Student: What is the target, and where does the binder sit?

Tutor: It is a Streptomyces anti-sigma factor antagonist. A 64-residue minibinder lies against a site formed by helices and adjoining loops. Every structure, gain, loss and neutral effect here is a computational estimate, not a measurement.

Student: The target sequence is: MDRGTVGSASRGRLHVEIRHHGASAVVTVSGELDHHTADLLRESLEGCVDDGYARLVVDCSPLEFMDSTGLNVLLGARLKAEAAGGGVHLAGMQPVVARVFEITGAEAVFTVHDSVDAALAG

The starting binder is: PRYLNFSREGALRFLRDFAGENERSIRDLEREYGPRVDEGEAGAALSQSRHKLAEARARAAALQ

Backbone model:
């Protein structure tokens, strides 16, 4: 059962919205994820895991930009989620963000989906 | 919103920044945990940062 937004916050050009779906936390990331904004996402994802939602679905569909700091936030969240028995699923990446994963090879360590619905079905 | 340019030079810049951040992460972990850095969550983070640093350097070298 989906719940409405259980939290939202903004920092600079980044907006983060959290909702729960069963045992998963769905974290929607909008705008720009960079060294100025990355701590917001880090704190949000770590908070979800600390609250018992180790299966994280990161909705990247409204994410328009990600630098190397943003990528490292996602990699750190993956380690924390996996240590808690879950993992990080990425959904809906726009091409410019997907290219970051291709350049670095980082897509190999995430489960990537075309949509949040696909990530939740799995 | 800024659009990341994936020219050769843009990719090199991204890879160098990513490598630098992983170098810093390694140093920070070693400073914080000292002799126990290879254990538990610190050890997993260290292993990931070392792997990503090596891969970023290799990919950057292949583009130059």
């Amino acid at each position: 059962m989906d719940r409405g937004t259980v939290g939202s916050a903004s920092r600079g050009r980044l907006h983060v919205e959290i909702r729960h779906h069963g045992a998963s936390a769905v974290v929607t990331v909008s705008g720009e994820l960079d060294h100025h904004t990355a701590d917001l996402l880090r704190e949000s994802l770590e908070g979800c895991v600390d609250d018992g939602y180790a299966r994280l679905v990161v909705d990247c569909s409204p994410l328009e930009f990600m630098d190397s700091t943003g990528l490292n936030v996602l990699l750190g969240a993956r380690l924390k989620a996996e240590a808690a028995g879950g993992g990080v699923h990425l959904a809906g990446m726009q091409p410019v963000v997907a290219r970051v994963f291709e350049i670095t090879g980082a897509e190999a360590v995430f489960t990537v989906h075309d949509s949040v619905d696909a990530a939740l079905a799995g | 919103p800024r659009y990341l340019n994936f020219s050769r030079e843009g990719a090199l810049r991204f890879l160098r920044d990513f490598a630098g951040e992983n170098e810093r992460s390694i140093r920070d972990l070693e400073r914080e945990y000292g002799p126990r850095v290879d254990e538990g969550e610190a050890g997993a983070a260290l292993s990931q940062s070392r792997h990503k640093l090596a891969e970023a350097r290799a990919r950057a070298a292949a583009l130059q």

How are variants compared?

Tutor: Each is made from and judged against the reference, the best design so far. Replacements are always in the binder, and the residues they contact are the target's.

Student: Assume F6M and Q48L are introduced. Loop residue F6 has no steady partner; Q48, in helix 2, rests on target L75 and L79 and hydrogen-bonds to R78 and the L75 backbone. Is binding predicted to drop?

Tutor: Yes, it is predicted to drop. M6 reaches target I103, where binder F14 displaces L15, but L48 keeps only L79. The lost hydrogen bonds may be the cost.

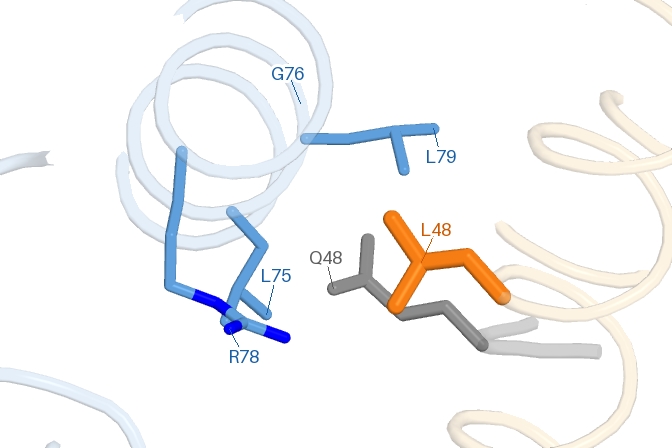
Q48L beside target L75, R78 and L79, with the old side chain gray, the new orange and target residues blue. These views use one predicted model apiece and draw its polar contacts as dashes; the text goes by what most predictions agree on, which may be fewer bonds.

Student: Take F18L, N22Q and Q48L. In helix 1, F18 lies against target S68, L71, N72, L75 and T104, while N22 grazes N72. Is this a stronger or weaker predicted binder?

Tutor: Much weaker, with no reliable binding pose, so I cannot apportion blame.

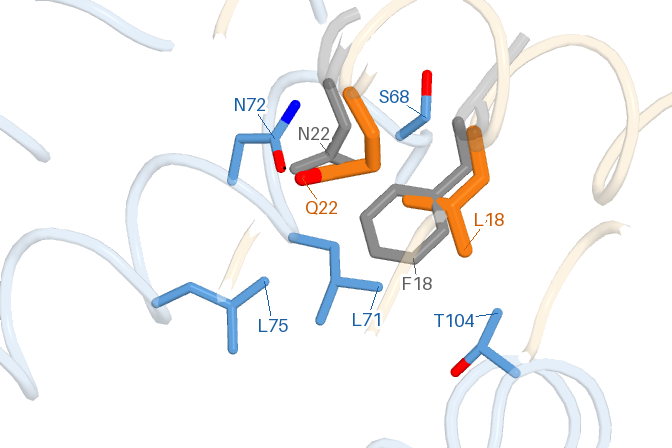
F18L and N22Q near target S68, L71, N72, L75 and T104.

Student: In helix 2, K52 skims target L75, G105, A106 and V109; R59 hydrogen-bonds to the E102 and I103 backbone and leans on T104. Any predicted penalty from Q48K, K52R and R59E?

Tutor: Yes, a large one, and the pose is uncertain. Glutamate cannot donate hydrogen bonds to backbone carbonyls as arginine does, which may contribute.

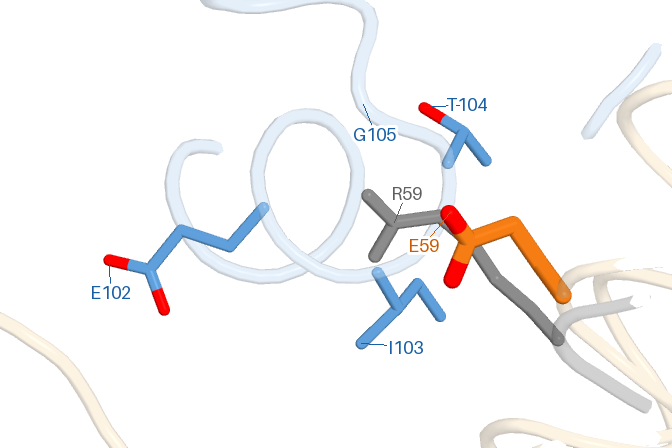
R59E beside target E102 through G105.

Student: F14, in helix 1, covers target D67, S68, V100 and T104; loop residue E41 brushes A83. Where is a variant with F14E, E41D and R59K predicted to land?

Tutor: Far below the reference, without a dependable pose. A carboxylate plausibly suits neither nonpolar V100 nor acidic D67.

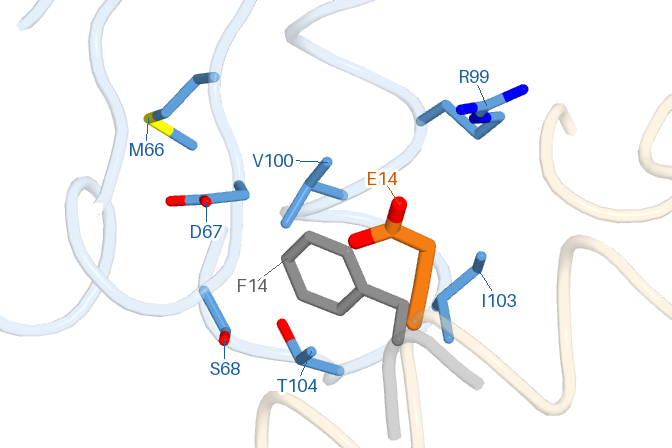
F14E among target D67, S68, V100, I103 and T104.

Student: Suppose we combine F18L, E21N and Q48D. E21, in helix 1, hydrogen-bonds to target S68, T69 and N72. Does predicted binding drop?

Tutor: Yes, sharply, and no clear pose emerges. All three side chains shrink and may fall short of their partners.

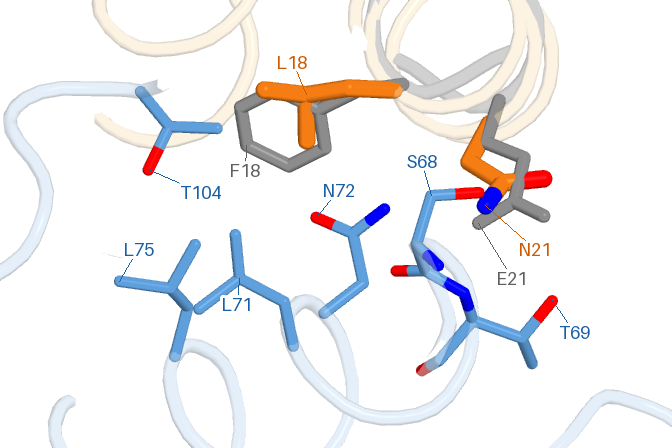
F18L and E21N overlaid on the reference pose, near target S68, T69, L71 and N72.

Student: Loop residue R2 forms a salt bridge with target E32. Do R2K, F18L and R59I make a stronger or weaker predicted binder?

Tutor: A far weaker one, with uncertain placement. Isoleucine lacks R59's hydrogen-bond donors, though that replacement is not isolated.

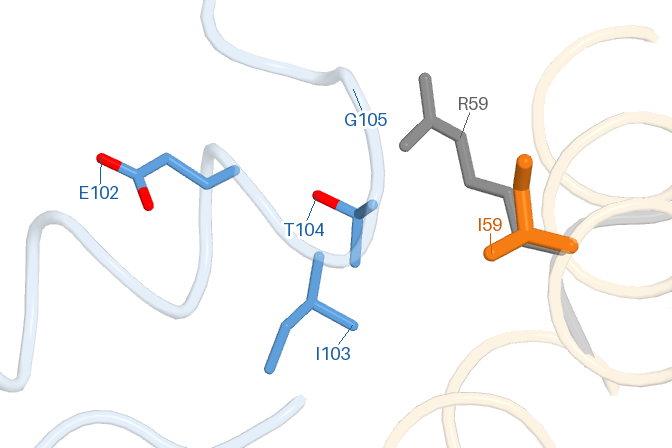
R59I overlaid on the reference pose, beside target E102 through G105.

Student: L15, in helix 1, touches target I103 and T104. Any predicted penalty from L15Q, E21K and R59A?

Tutor: Yes, a heavy one, leaving no trustworthy pose. Nonpolar packing and both sets of hydrogen bonds may suffer together.

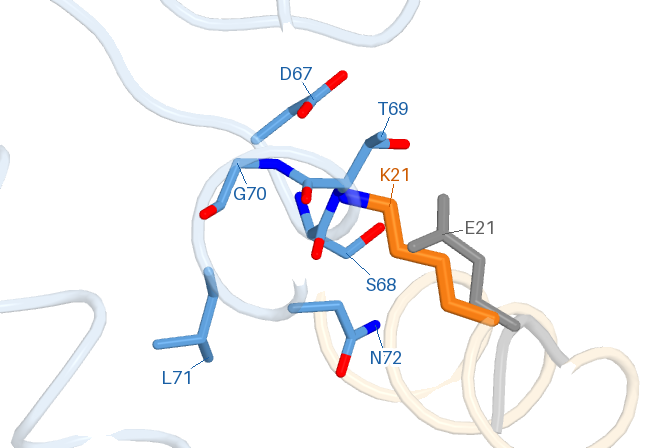
E21K overlaid on the reference pose, near target S68, T69 and N72.

Student: Neither F6 nor S25, in helix 1, steadily touches the target. Where is F6M with S25T predicted to land?

Tutor: Above the reference, so both carry forward. M6 meets target R99 and I103, binder F14 takes over L15's contact with I103, and T25 has no steady partner. Flexible methionine may fit this edge better, but T25 could also contribute.

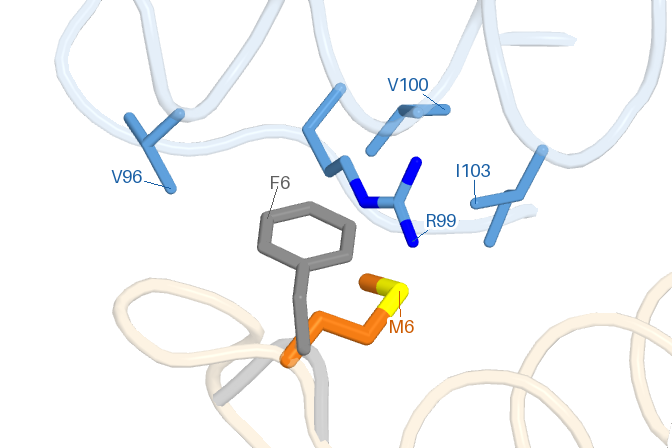
F6M near target V96, R99, V100 and I103.

Student: Assume F14E, D17G and R59Q. F14 now also touches target L71 and I103, D17 in helix 1 grazes S68, and R59 bonds to the E102 and T104 backbone. Is binding expected to fall?

Tutor: Yes, steeply, and the prediction gives no reliable pose. Charge on a nonpolar patch is a likely problem, and glycine may loosen the helix.

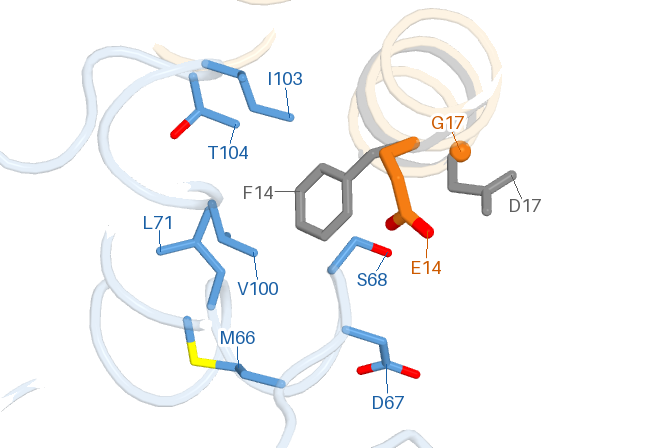
F14E and D17G overlaid on the reference pose, near target D67, S68, L71 and V100.

Student: E55, in helix 2, just reaches target T104. With E55Q and R59L, is predicted binding stronger or weaker?

Tutor: Much weaker, with the pose unresolved. Since E55 contributes little contact, losing R59's backbone bonds seems the likelier cause.

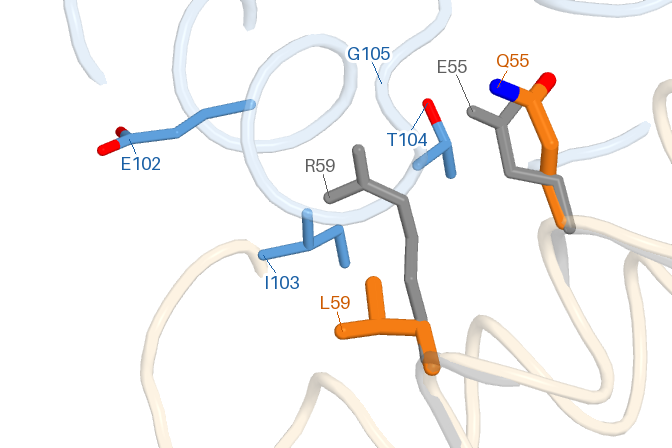
R59L and E55Q overlaid on the reference pose, beside target E102 through G105.

Student: R2 pairs with target E32, and K52 now rests on L75. Any predicted penalty from R2F and K52L?

Tutor: Yes, a penalty. L52 still meets L75, whereas F2 finds no lasting partner, which points toward the lost salt bridge.

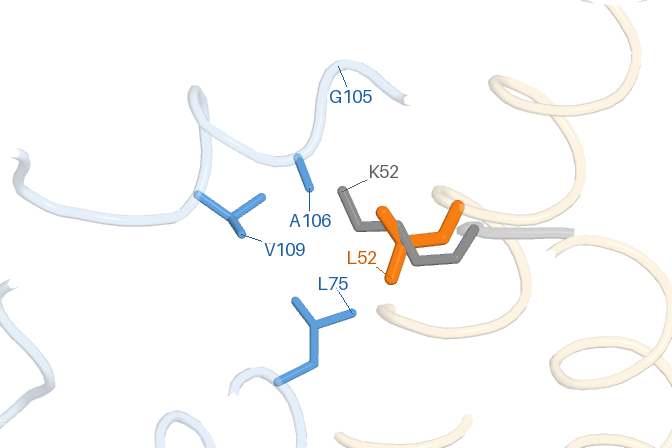
K52L near target L75, G105, A106 and V109.

Student: F14 spans the patch around target V100, and L15 touches T104. Where does F14D with L15K land in the predictions?

Tutor: Far below the reference, with no convincing pose. Burying these charged groups probably costs too much.

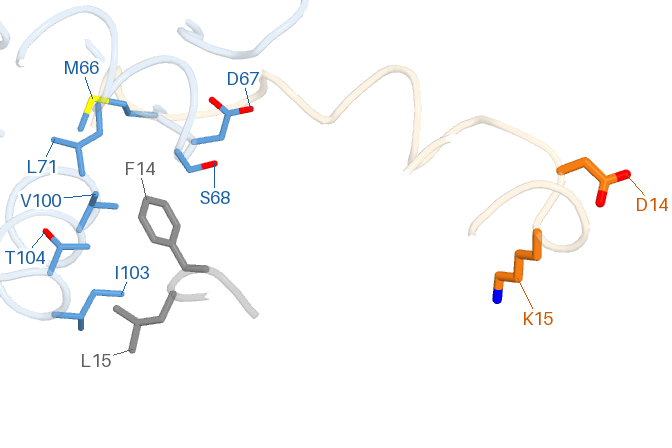
F14D and L15K overlaid on the reference pose, near target D67, V100, I103 and T104.

Student: Consider Y3L, A11M and Q48M. Loop residue Y3 brushes target F65, A11 in helix 1 touches I103, and Q48 bonds to L75 and R78. Does predicted binding drop?

Tutor: Yes, greatly. L3 has no steady contact, M11 retains I103, and M48 lies against L75 and L79 without hydrogen bonds. Those missing bonds, or crowding at position 11, could explain it.

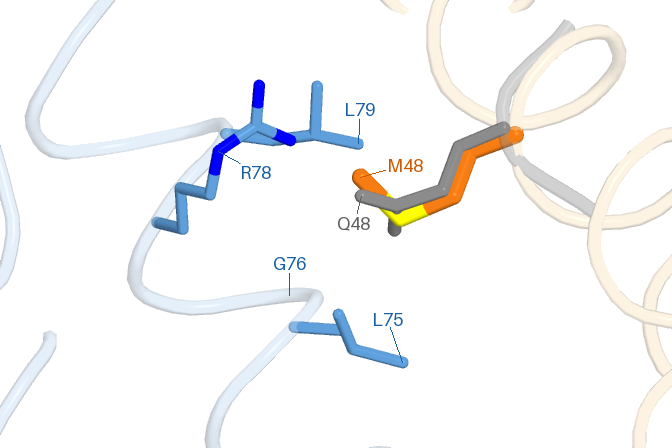
Q48M beside target L75, R78 and L79.

Student: Y3S and A11G trim the side chains facing target F65 and I103. Stronger or weaker, as modelled?

Tutor: Much weaker. S3 lacks a steady partner, G11 scarcely reaches I103, and binder L15 takes that contact back from F14. Thinner packing and a less stable helix are plausible reasons.

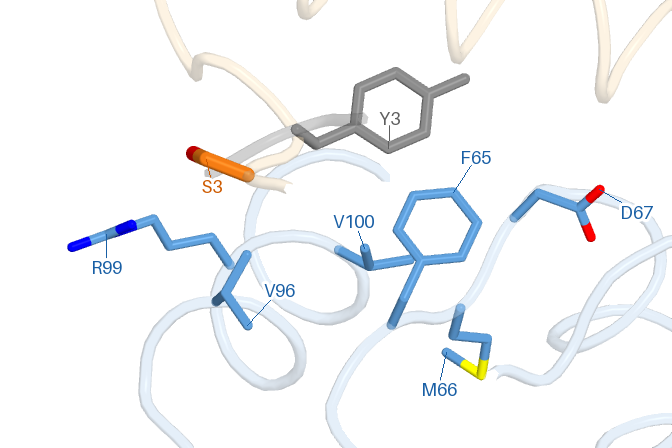
Y3S near target F65, M66 and V96.

Student: N22 grazes target N72, E41 has no steady partner, and K52 rests on L75. Any predicted penalty from N22Q, E41P and K52W?

Tutor: None; a gain is predicted, and all three join the reference. Q22 hydrogen-bonds to target N72, and W52 spreads over L75, G105, A106 and V109. P41 makes no steady contact, and binder E21 loses its bond to the T69 backbone. The longer amide and broad ring plausibly help, though neither is tested alone.

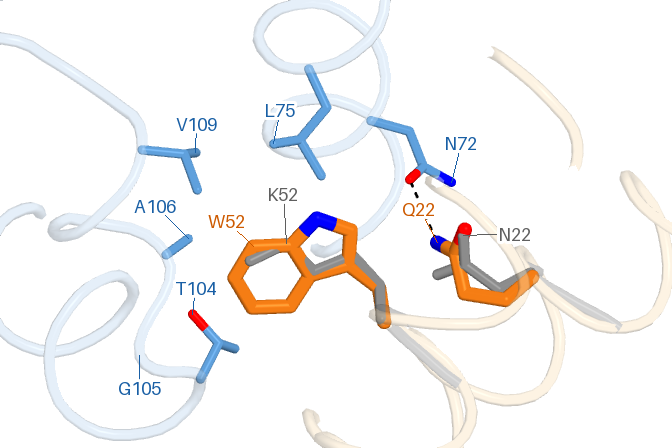
K52W and N22Q near target N72, L75, G105, A106 and V109.

Student: Y3 now lies on target F65 and V96, F18 on S68, L71, L75 and T104, and A44 in helix 2 skims L79. Where are Y3R, F18L and A44G predicted to land?

Tutor: On par, so the reference stays. R3 keeps F65, L18 loses only L75, and G44 still skims L79. Leucine apparently suffices here, so earlier losses involving F18L may reflect its companions or the earlier background.

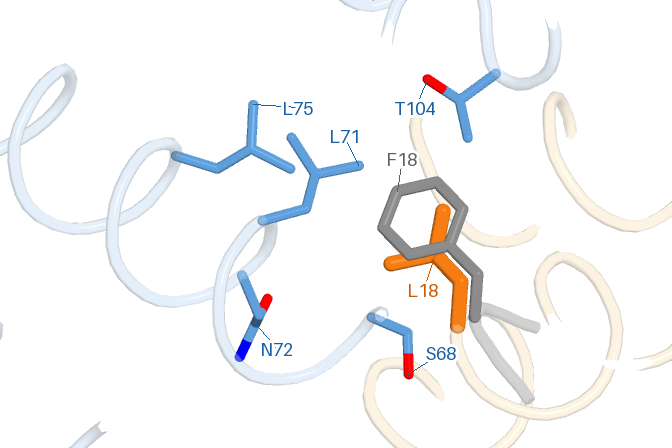
F18L among target S68, L71, L75 and T104.

Student: Assume Y3R, F14L and L15I, with F14 on the target's V100 patch and L15 on T104 beforehand. Is binding predicted to drop?

Tutor: No, it is predicted to stay about level, and none is kept. R3 has no steady contact, L14 retains D67, S68, V100 and I103, and I15 shifts to I103. Nonpolar character seems to matter more than a ring at position 14.

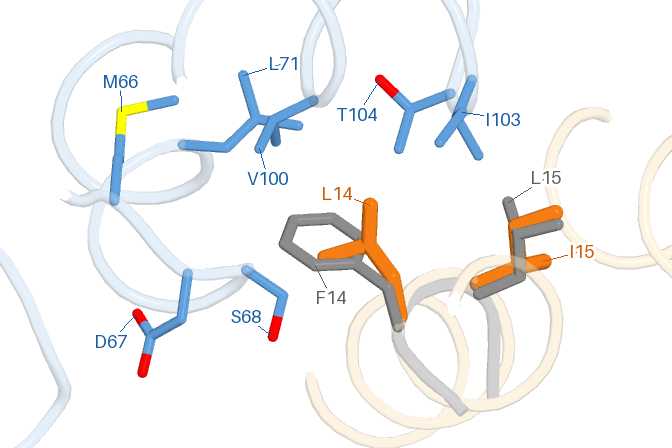
F14L and L15I near target D67, S68, V100, I103 and T104.

Student: Terminal P1 brushes target E64, A45 in helix 2 grazes L79, and W52 covers the patch around A106. Do P1K, A45I and W52F make a stronger or weaker predicted binder?

Tutor: Neither; predicted binding is about equal, and the reference stands. K1 brushes F65, I45 settles against L79, F52 loses G105, and binder R59 loses its T104 backbone bond. Gains and losses may cancel.

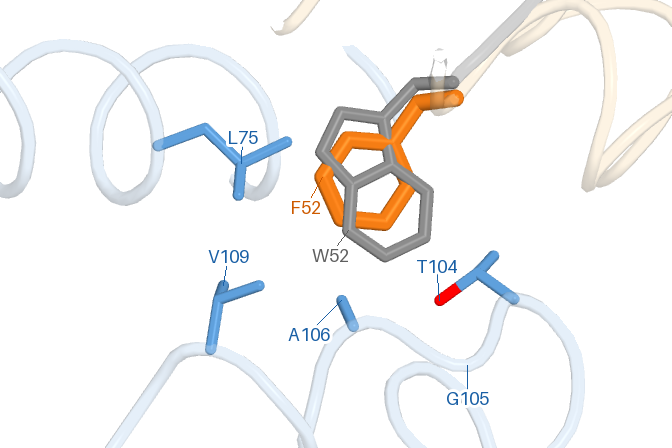
W52F near target L75, G105, A106 and V109.

Student: Which design is best overall?

Tutor: The one carrying F6M, N22Q, S25T, E41P and K52W, predicted to bind far better than the start: PRYLNMSREGALRFLRDFAGEQERTIRDLEREYGPRVDEGPAGAALSQSRHWLAEARARAAALQ

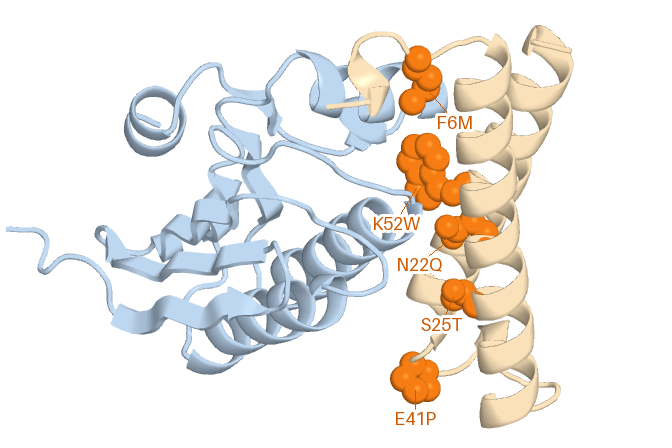
The final complex, with the target pale blue, the binder pale orange and side chains that differ from the start as orange spheres.

Student: What does this target want from a binder?

Tutor: The predictions favor a nonpolar center, with binder positions 6, 11, 14, 15 and 18 covering target L71, L75, V100, I103 and T104. They favor keeping alanine at 11 and placing an aromatic at 52 against target L75, A106 and V109. In the best design's background, leucine appears tolerable at 14 or 18.

Around that center, they favor hydrogen-bonding side chains: binder E21 for target T69 and N72, Q22 for N72, Q48 for R78 and the L75 backbone, and R59 for the backbone of E102 through T104. Binder R2 also seems worth keeping.

Because replacements come in groups, individual roles remain inferences, but the predictions argue against charge at 14, polar side chains at 15, and giving up Q48 or R59.